The target was a sporulation protein from Eubacteriales.

Target sequence: MRRKGKKPFGRVLTDAAGIPPELVSSLPLLSMTGQEELFIENFKGILQYTDAVLLLQTKACLLRIEGQHLFLVYYTKDALKLTGTITSVCFLTS

Starting binder sequence: MRIFNVERISAEQNRRAERAVRRILAGFPLVDDDRVFEVDEDGFGPAHFELEDGSTLVLLRSVDDDGNVIIDVFIDPADPSEPPRSFRVIVPPN

Backbone model:
Amino acid sequence: MRRKGKKPFGRVLTDAAGIPPELVSSLPLLSMTGQEELFIENFKGILQYTDAVLLLQTKACLLRIEGQHLFLVYYTKDALKLTGTITSVCFLTS
Amino acid sequence: MRIFNVERISAEQNRRAERAVRRILAGFPLVDDDRVFEVDEDGFGPAHFELEDGSTLVLLRSVDDDGNVIIDVFIDPADPSEPPRSFRVIVPPN
């Protein structure tokens, strides 16, 4: 037996949160663990990547992540995970 | 099928993508040549390469909605006076 199948929370959260589904699917989703890990979904592409800067294109804005020893752990067309010491996350309108 | 839920591509398209990767990497002074030919058709996570001058090169592979293999290359120069560089190679299905 797996440990309770705890994924019903995700389905209920979508309805109960009061956030329009269109808005959720169009915005970047950022999940940050301390200053060491950042998981991002719903981006359009990477514009710049160095050990100090990750610059992402999204539908709504540019995302500029700054830090030290930035390392891209995995990358797909719609999700990425970044590790390192993250010092800023900026939403840039142009 | 591997780690990413990446749409499978034909063996012919993958061979062209692998050749493109080899051609890209042949243009850089890589420190560790043993990894040059290990990119597979499923697109593992980012491939990080160290250059002889201390610069890093990161190669990303994905498949877009039209079935193109997208190869993104990011260069983080060791010399801080040099700007980061990036470019994209597209390998179509036909």
């Amino acid at each position: 037996m797996r440990r309770k199948g705890k994924k019903p929370f995700g389905r209920v959260l979508t309805d109960a949160a009061g956030i329009p589904p269109e808005l959720v699917s169009s915005l970047p989703l950022l999940s940050m663990t301390g200053q060491e890990e950042l998981f991002i979904e719903n981006f359009k592409g990477i514009l710049q990547y160095t050990d100090a800067v990750l610059l992402l294109q999204t539908k709504a804005c540019l995302l500029r992540i700054e830090g030290q020893h930035l390392f891209l752990v995995y990358y797909t067309k719609d999700a990425l995970k970044l590790t390192g010491t993250i010092t800023s996350v900026c939403f840039l309108t142009s | 099928m591997r780690i990413f839920n990446v749409e499978r591509i034909s063996a012919e398209q993958n061979r062209r993508a692998e050749r493109a990767v080899r051609r890209i990497l042949a243009g850089f002074p890589l420190v560790d040549d043993d990894r040059v030919f290990e990119v597979d058709e499923d697109g593992f996570g980012p491939a990080h390469f160290e250059l002889e001058d201390g610069s890093t090169l990161v190669l990303l592979r994905s498949v877009d909605d039209d079935g193109n293999v997208i190869i993104d290359v990011f260069i983080d120069p060791a010399d801080p006076s040099e700007p980061p560089r990036s470019f994209r190679v597209i390998v179509p299905p036909n």

All structures and binding changes described here were predicted by computation, and none was confirmed by measurement.

## Mutant 1

The P46K/V63I/D65E/F74K mutant was a drop, predicted to bind the target worse than the starting sequence. Binder positions 46, 63 and 74 lay on the first, second and third strands, and position 65 in a loop. Neither sequence could be placed reliably on the target, so no contacts explained the difference.

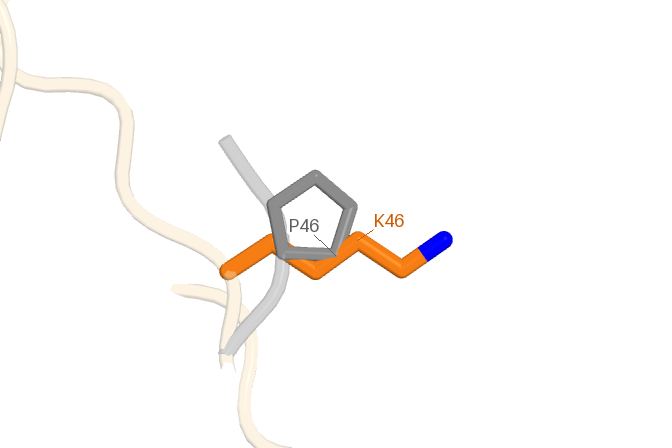
P46K, with the old binder laid onto the new pose and no target residue near enough to draw; close-ups show old side chains in gray, new ones in orange and target residues in blue. The close-ups each come from a single predicted structure, whose polar contacts are dashed; only those that persist from model to model count as bonds in the text.

## Mutant 2

The P46V/I90V mutant was predicted to gain a great deal of affinity and became the parent sequence. The binder now had a well-defined pose, with Val46 resting against the target's Leu72, Tyr74 and Tyr75. Proline lacks a backbone NH and fits poorly within strands, whereas valine favors them and offers a nonpolar side chain to this hydrophobic patch. Binder Val90, on the fourth strand, made no consistent contact. P46V was therefore the likelier cause, although it was not tested alone.

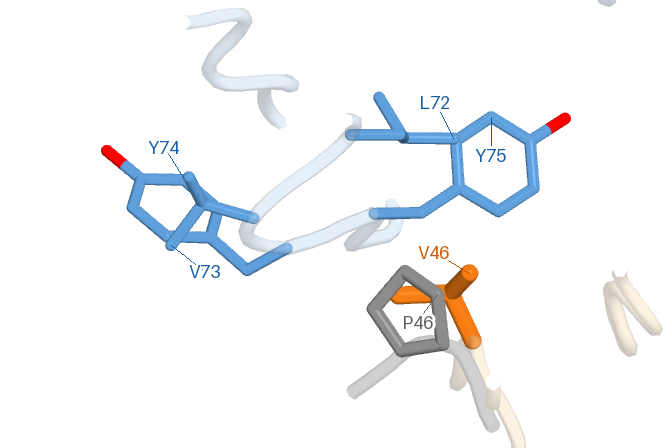
P46V beside target Leu72, Val73, Tyr74 and Tyr75.

## Mutant 3

After L60F/R61A, the predicted affinity was much lower, and the parent sequence was kept. On the binder's second strand, Leu60 had lain against target Ile46 and Tyr75, while Arg61 only grazed that tyrosine. The mutant had no reliable pose. A rigid phenyl ring may have fitted poorly in the leucine's space, though losing the arginine could also have mattered.

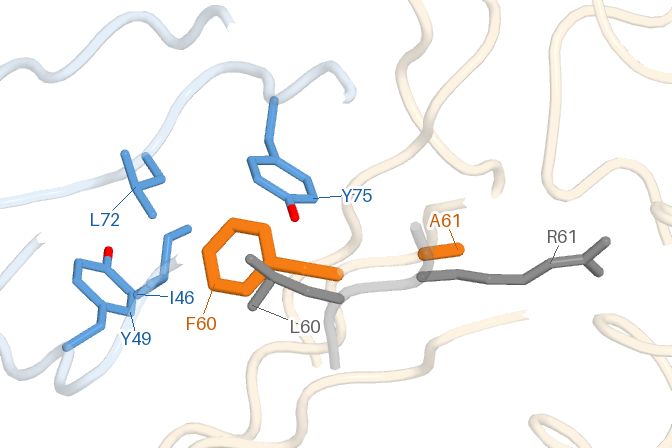
L60F/R61A near target Ile46, Tyr49, Leu72 and Tyr75.

## Mutant 4

The D40G/F44H mutant was set aside as a weaker predicted binder. On the binder's first strand, His44 met target Tyr75, Thr76 and Lys77, as phenylalanine had. In the adjoining loop, Gly40 gave up the aspartate's faint contact with target Thr76, while Asp42 gained a hydrogen bond to the backbone of target Lys77. The smaller, more polar ring or a more flexible loop may have outweighed that bond.

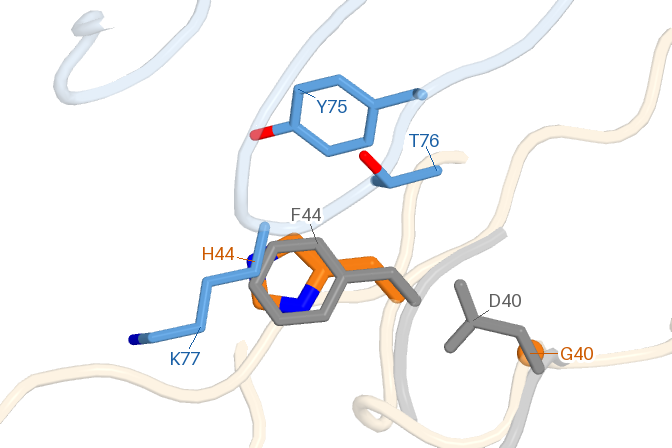
F44H and D40G near target Tyr75, Thr76 and Lys77.

## Mutant 5

The E7R/R19A/F44Y/F49Y mutant was expected to gain affinity and replaced the parent sequence. Only binder Tyr44 touched the target consistently, keeping the contacts with Tyr75, Thr76 and Lys77. Tyrosine preserves the six-membered ring and adds a hydroxyl, which might suit this partly polar spot. Binder positions 7 (loop), 19 (helix) and 49 (first strand) had no lasting contact before or after. The contacts did not reveal which mutation helped.

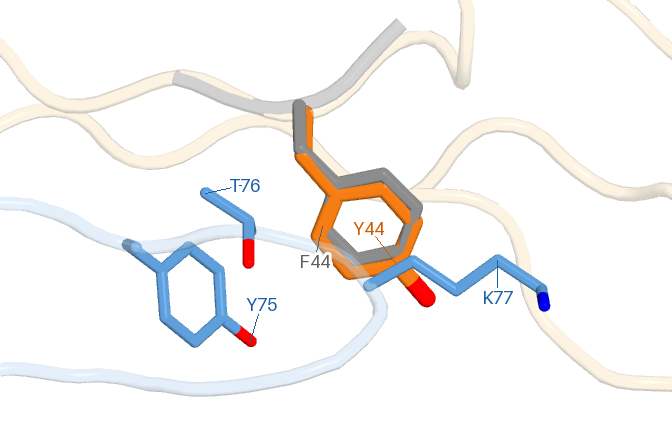
F44Y beside target Tyr75, Thr76 and Lys77.

## Mutant 6

After H48D/V58W, the modelled affinity was far lower, and the mutant was discarded. His48, on the binder's first strand, had nestled among target Tyr49, Phe71 and Leu72 and hydrogen-bonded to the Leu72 backbone. Val58, on its second strand, had also met target Tyr49. Putting a charge in these nonpolar surroundings or crowding them with tryptophan could each explain why the pose became uncertain.

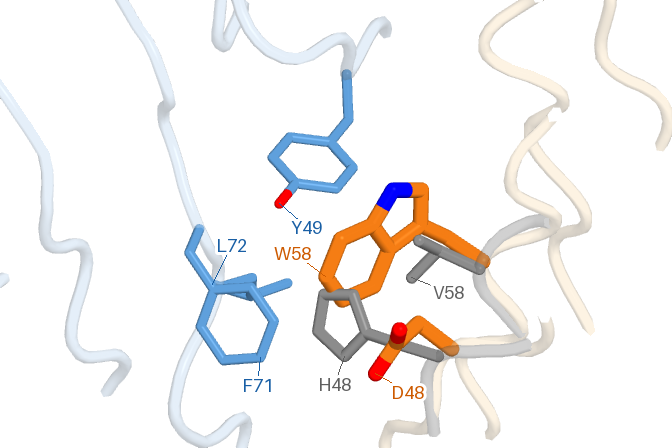
H48D/V58W laid onto the earlier design's pose, near target Tyr49, Phe71 and Leu72.

## Mutant 7

The D42E/L60H/R61L/S62I mutant was another drop, predicted to bind much worse. Binder Asp42 had touched target Lys77, and binder Leu60 had covered target Leu72 and Tyr75. Binder Ser62, and more faintly Arg61, had also reached that tyrosine. No dependable pose remained. A polar histidine in place of the hydrophobic leucine was a plausible cause, but the other mutations could not be excluded.

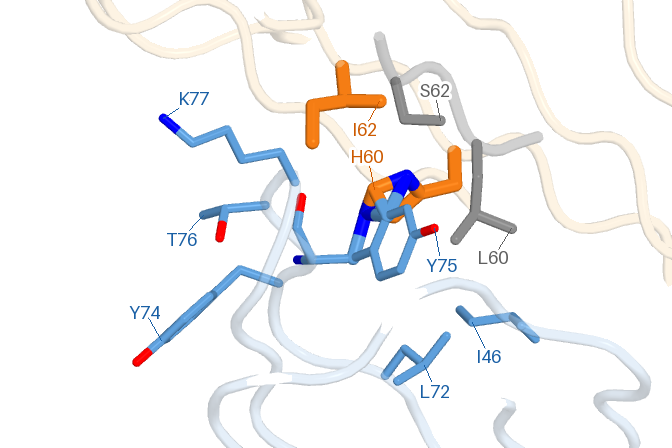
L60H and S62I near target Ile46, Leu72, Tyr75 and Lys77.

## Mutant 8

The Y44W/H48Y mutant was predicted to lose much of its affinity and was not kept. Both mutations enlarged rings on the binder's first strand, at position 44 facing target Tyr75 to Lys77 and at position 48 facing target Tyr49, Phe71 and Leu72. The binder could no longer be positioned with confidence, suggesting that aromatic character alone was insufficient at one or both sites.

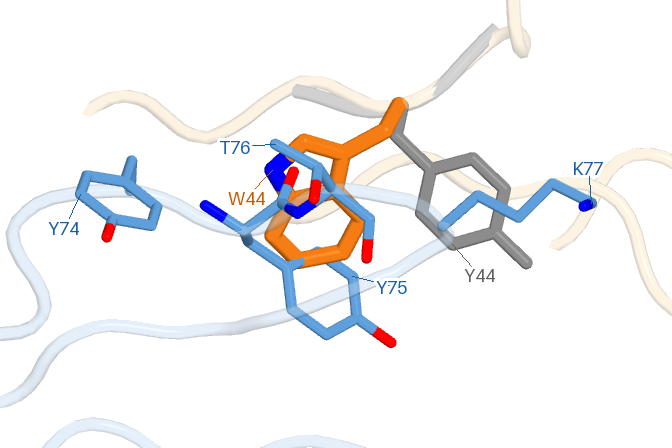
Y44W laid onto the earlier design's pose, near target Tyr74, Tyr75, Thr76 and Lys77.

## Mutant 9

After H48F/S62Y, the computed affinity was much lower, so the parent sequence stayed. Phenylalanine lacks the ring nitrogens of binder His48, and its side chain could not hydrogen-bond to the backbone of target Leu72. Binder Tyr62 also added bulk where a small serine had met target Tyr75. Either change might have unsettled the pose, which was no longer well defined.

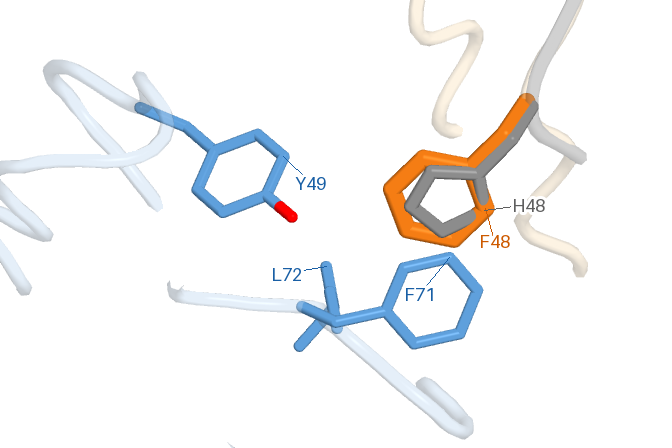
H48F laid onto the earlier design's pose, near target Tyr49, Phe71 and Leu72.

## Mutant 10

The H48F/L60I mutant was rejected, with far weaker predicted binding and no trustworthy pose. Phenylalanine at binder position 48 thus fared badly with a second, milder companion, which strengthened the case for histidine. Still, isoleucine branches closer to the backbone than leucine and may have altered how binder position 60 fitted target Leu72 and Tyr75.

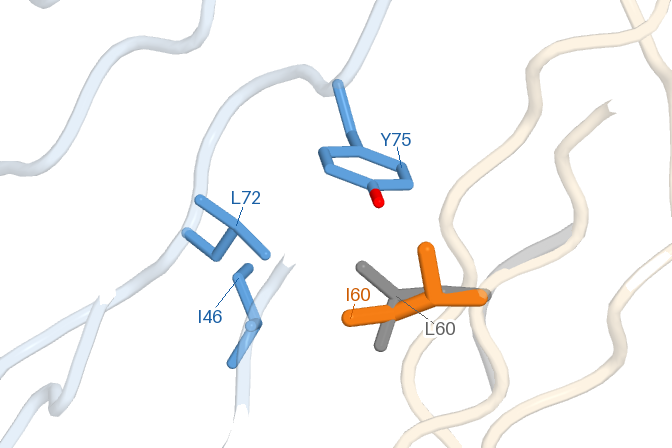
L60I laid onto the earlier design's pose, near target Ile46, Leu72 and Tyr75.

## Mutant 11

The V46I/V58F mutant was expected to lose affinity heavily and was dropped. Binder Ile46 kept target Leu72 and Tyr75 but lost Tyr74, while binder Phe58 still touched target Tyr49. Binder His48, though unchanged, lost its packing against target Tyr49 and Leu72 along with its backbone hydrogen bond. The added bulk seemed to have displaced this neighboring histidine.

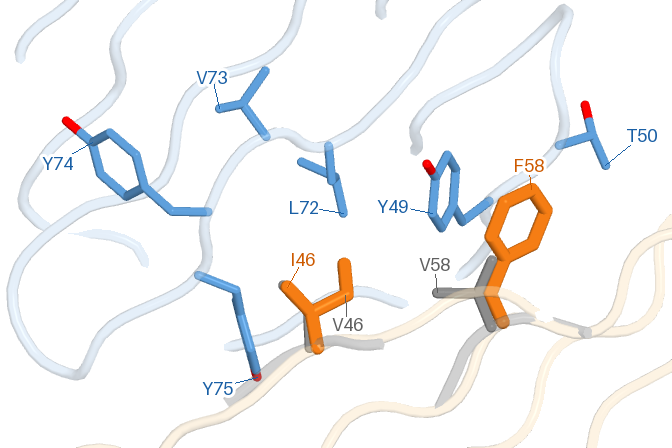
V46I/V58F near target Tyr49, Leu72, Tyr74 and Tyr75.

## Mutant 12

After G27Q/V46L, the predicted affinity was higher, and this mutant became the parent sequence. Binder Leu46 retained target Leu72, Tyr74 and Tyr75 and also reached Val73. Leucine branches farther from the backbone than valine or isoleucine, which probably let it cover the target strand more fully. Binder position 27 had no regular target contact with either residue, but replacing a helical glycine may have helped by steadying the fold.

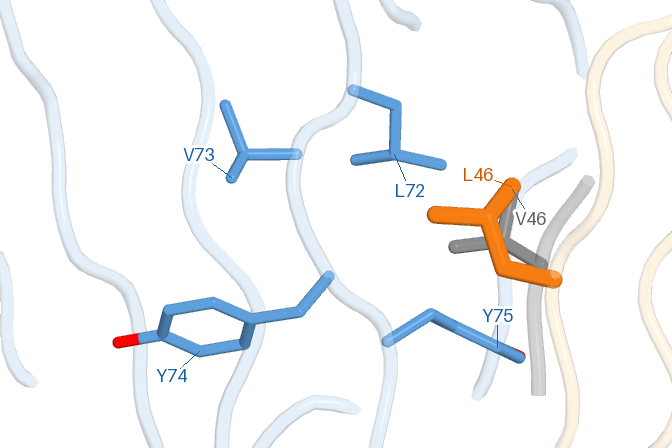
V46L beside target Leu72, Val73, Tyr74 and Tyr75.

## Mutant 13

The D40N/L46D mutant was a drop, computed to bind far worse. Binder Asn40 brushed target Thr76 just as aspartate had. Binder Asp46 kept target Tyr74 and Tyr75 and gained a hydrogen bond to the Tyr75 backbone, but lost Leu72 and Val73. The salt bridge from binder Asp65 to target Lys44 also disappeared. The new bond apparently could not repay the cost of placing a carboxylate on a hydrophobic patch.

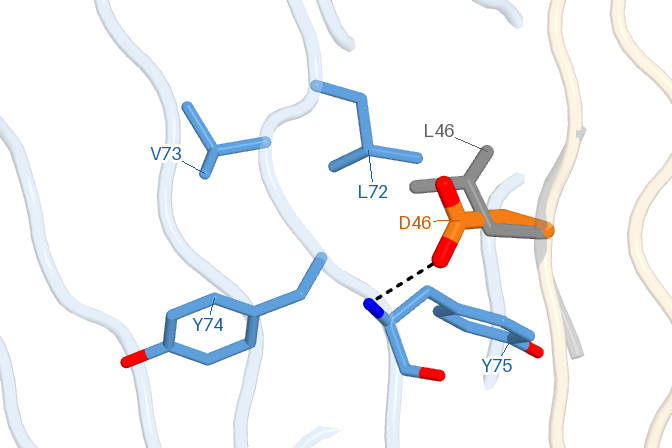
L46D beside target Leu72, Val73, Tyr74 and Tyr75.

## Mutant 14

The H48W/P84L mutant was predicted to suffer a large loss of affinity and was not carried forward. Its pose was unreliable. Tryptophan retains a ring NH but may have been too large for the histidine's place beside target Tyr49, Phe71 and Leu72. The second mutation removed a binder loop proline that had leaned on target Thr50, and could have shared the blame.

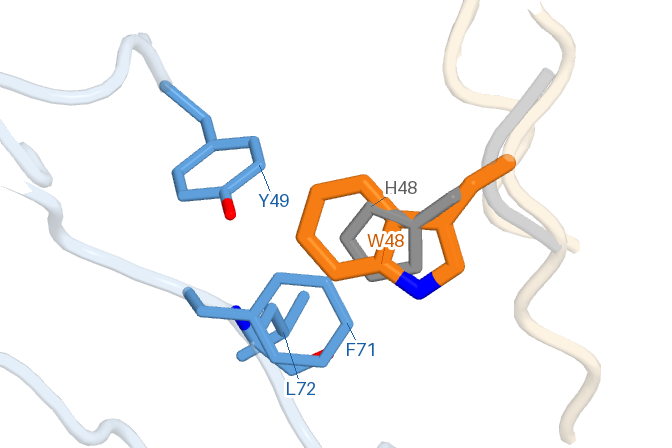
H48W laid onto the earlier design's pose, near target Tyr49, Phe71 and Leu72.

## Mutant 15

After V58I/D72W, the expected affinity was much lower, and the parent sequence was retained. Binder Val58 had sat against target Tyr49, while Asp72, on the binder's third strand, had only skimmed target Ile46. Both replacements added nonpolar bulk, yet the model no longer settled on a pose. Crowding at either site was a possible reason.

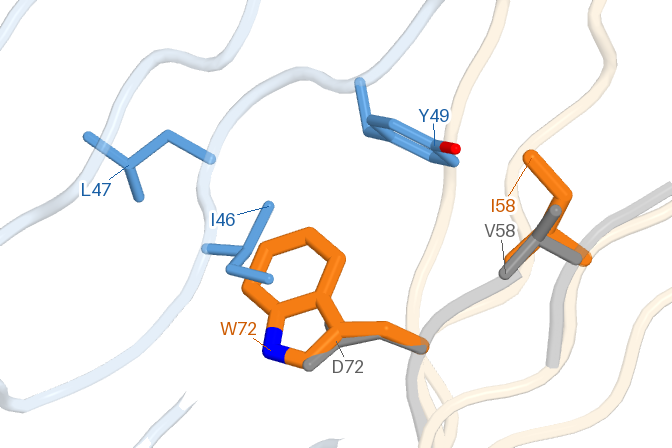
V58I/D72W laid onto the earlier design's pose, near target Ile46, Leu47 and Tyr49.

## Mutant 16

The V58L/F74A mutant was discarded as a much poorer predicted binder. Binder Leu58 still met target Tyr49. Binder Phe74 had spanned target Ile46, Leu47, Gln48 and Tyr49, whereas alanine only just reached Tyr49. Binder His48 also stopped packing against target Leu72, and binder Asp76 lost both target Thr50 and its hydrogen bond to the backbone of target Asp51. The large ring had probably supported the surrounding interface, although V58L may have contributed to the loss.

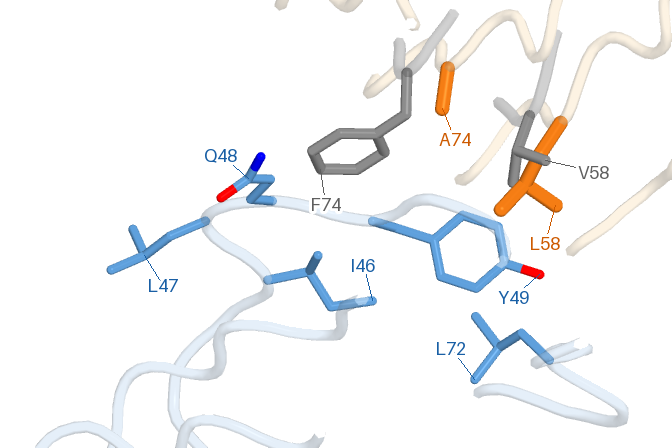
F74A and V58L near target Ile46, Leu47, Gln48, Tyr49 and Leu72.

## Mutant 17

The D42L/L46I/F74S/R88F mutant was modelled to lose a great deal of affinity and was set aside. It replaced the binder's Leu46 and Phe74, which had each covered a stretch of target strand. It also changed Asp42, beside target Lys77, and Arg88, a fourth-strand binder residue marginally touching target Ile46. With no clear pose to inspect, exchanging the broad ring for a small, polar serine was only the leading suspect.

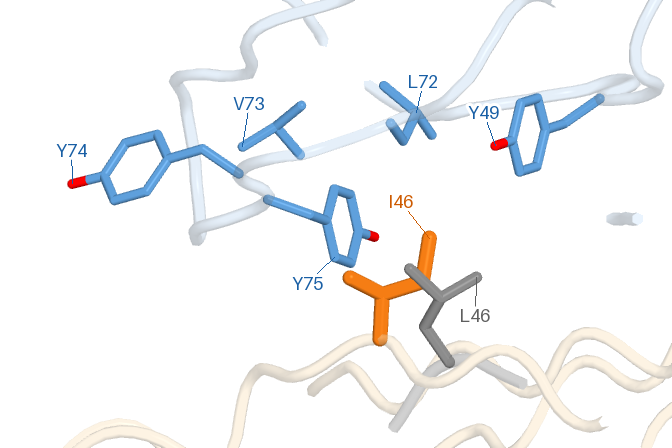
L46I near target Tyr49, Leu72, Val73, Tyr74 and Tyr75.

## Mutant 18

After Y44M/H48R, the predicted affinity was far lower, and the mutant was not kept. Binder Met44 preserved the contacts with target Tyr75, Thr76 and Lys77. Binder Arg48 kept target Phe71 and the hydrogen bond to the Leu72 backbone, but no longer packed against Tyr49 or Leu72. Binder Arg8 ceased to lie near the like charge of target Lys77, yet that did not compensate. The hydrogen bond seemed insufficient without histidine's compact fit.

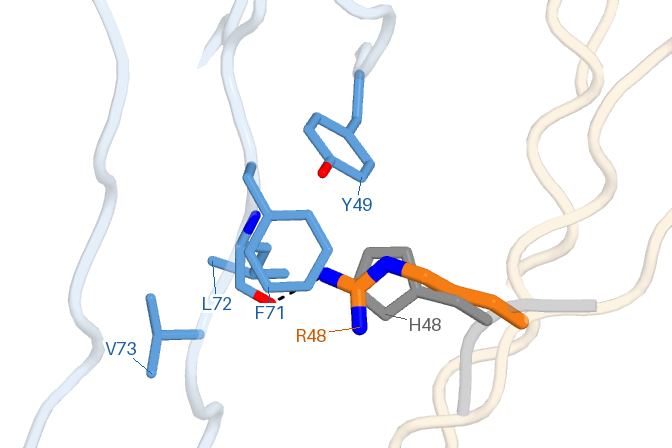
H48R beside target Tyr49, Phe71, Leu72 and Val73.

## Mutant 19

The H48R/S62R mutant was a drop, also predicted to bind much worse. Binder Arg62 improved on serine's slight contact with target Tyr75, lying against Gly45 and Tyr75 and hydrogen-bonding to the backbone of target Lys44. Binder Arg8 again lost its close approach to target Lys77. However, binder Arg48 gave up the same packing as before. That repeated loss pointed to H48R as the likely liability in both mutants.

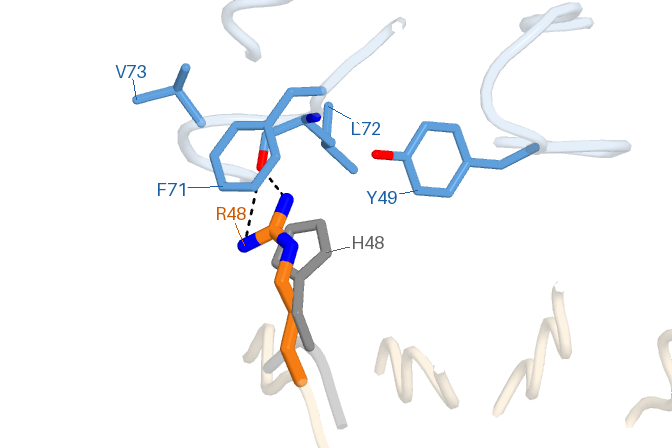
H48R near target Tyr49, Phe71, Leu72 and Val73.

## The best design

Mutant 12 was the best design, with a confidently modelled interface and far stronger predicted binding than the starting sequence. Relative to the start, it carried E7R/R19A/G27Q/F44Y/P46L/F49Y/I90V.

Final binder sequence: MRIFNVRRISAEQNRRAEAAVRRILAQFPLVDDDRVFEVDEDGYGLAHYELEDGSTLVLLRSVDDDGNVIIDVFIDPADPSEPPRSFRVVVPPN

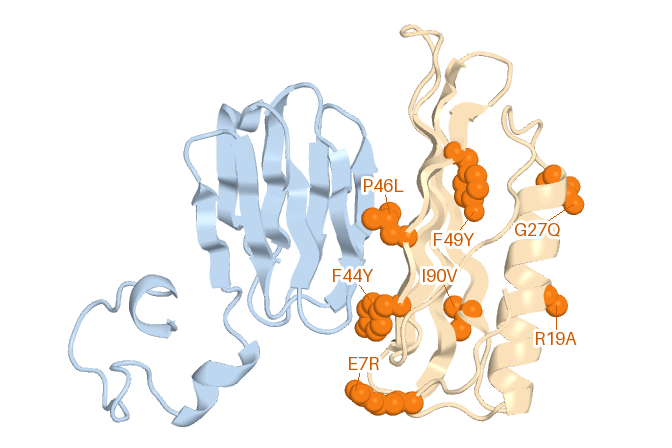
The whole final complex, with the target in pale blue, the binder in pale orange and side chains that differ from the start as orange spheres.

## What the predictions favored

The predictions favored closely fitted, mostly nonpolar side chains against the target strands spanning Ile46 to Thr50 and Phe71 to Thr76. Because mutations always came in combination, each preference remained an inference.

On the binder's first strand, position 46 favored leucine over target Leu72 to Tyr75, with valine next best. Position 48 favored histidine, which combined a compact ring with a hydrogen bond to the backbone of target Leu72. Position 44 favored tyrosine or phenylalanine against target Tyr75 to Lys77.

On the next strands, the binder did best with a small Val58 against target Tyr49, Leu60 against target Ile46, Leu72 and Tyr75, and the broad Phe74 ring across target Ile46 to Tyr49. Around this core, binder Asp65 paired with target Lys44, Asp42 met target Lys77, and Asp76 and Pro84 touched target Thr50. Binder Asp76 also bonded to the backbone of target Asp51. Like charges remained close there and between binder Arg8 and target Lys77, and neither of those binder residues was mutated.

The predictions argued against proline, isoleucine or a charge at binder position 46, any of the tested replacements for His48 or Leu60, extra bulk at position 58, and a small side chain at position 74. Mutants that gained a hydrogen bond while giving up hydrophobic packing were predicted to bind worse.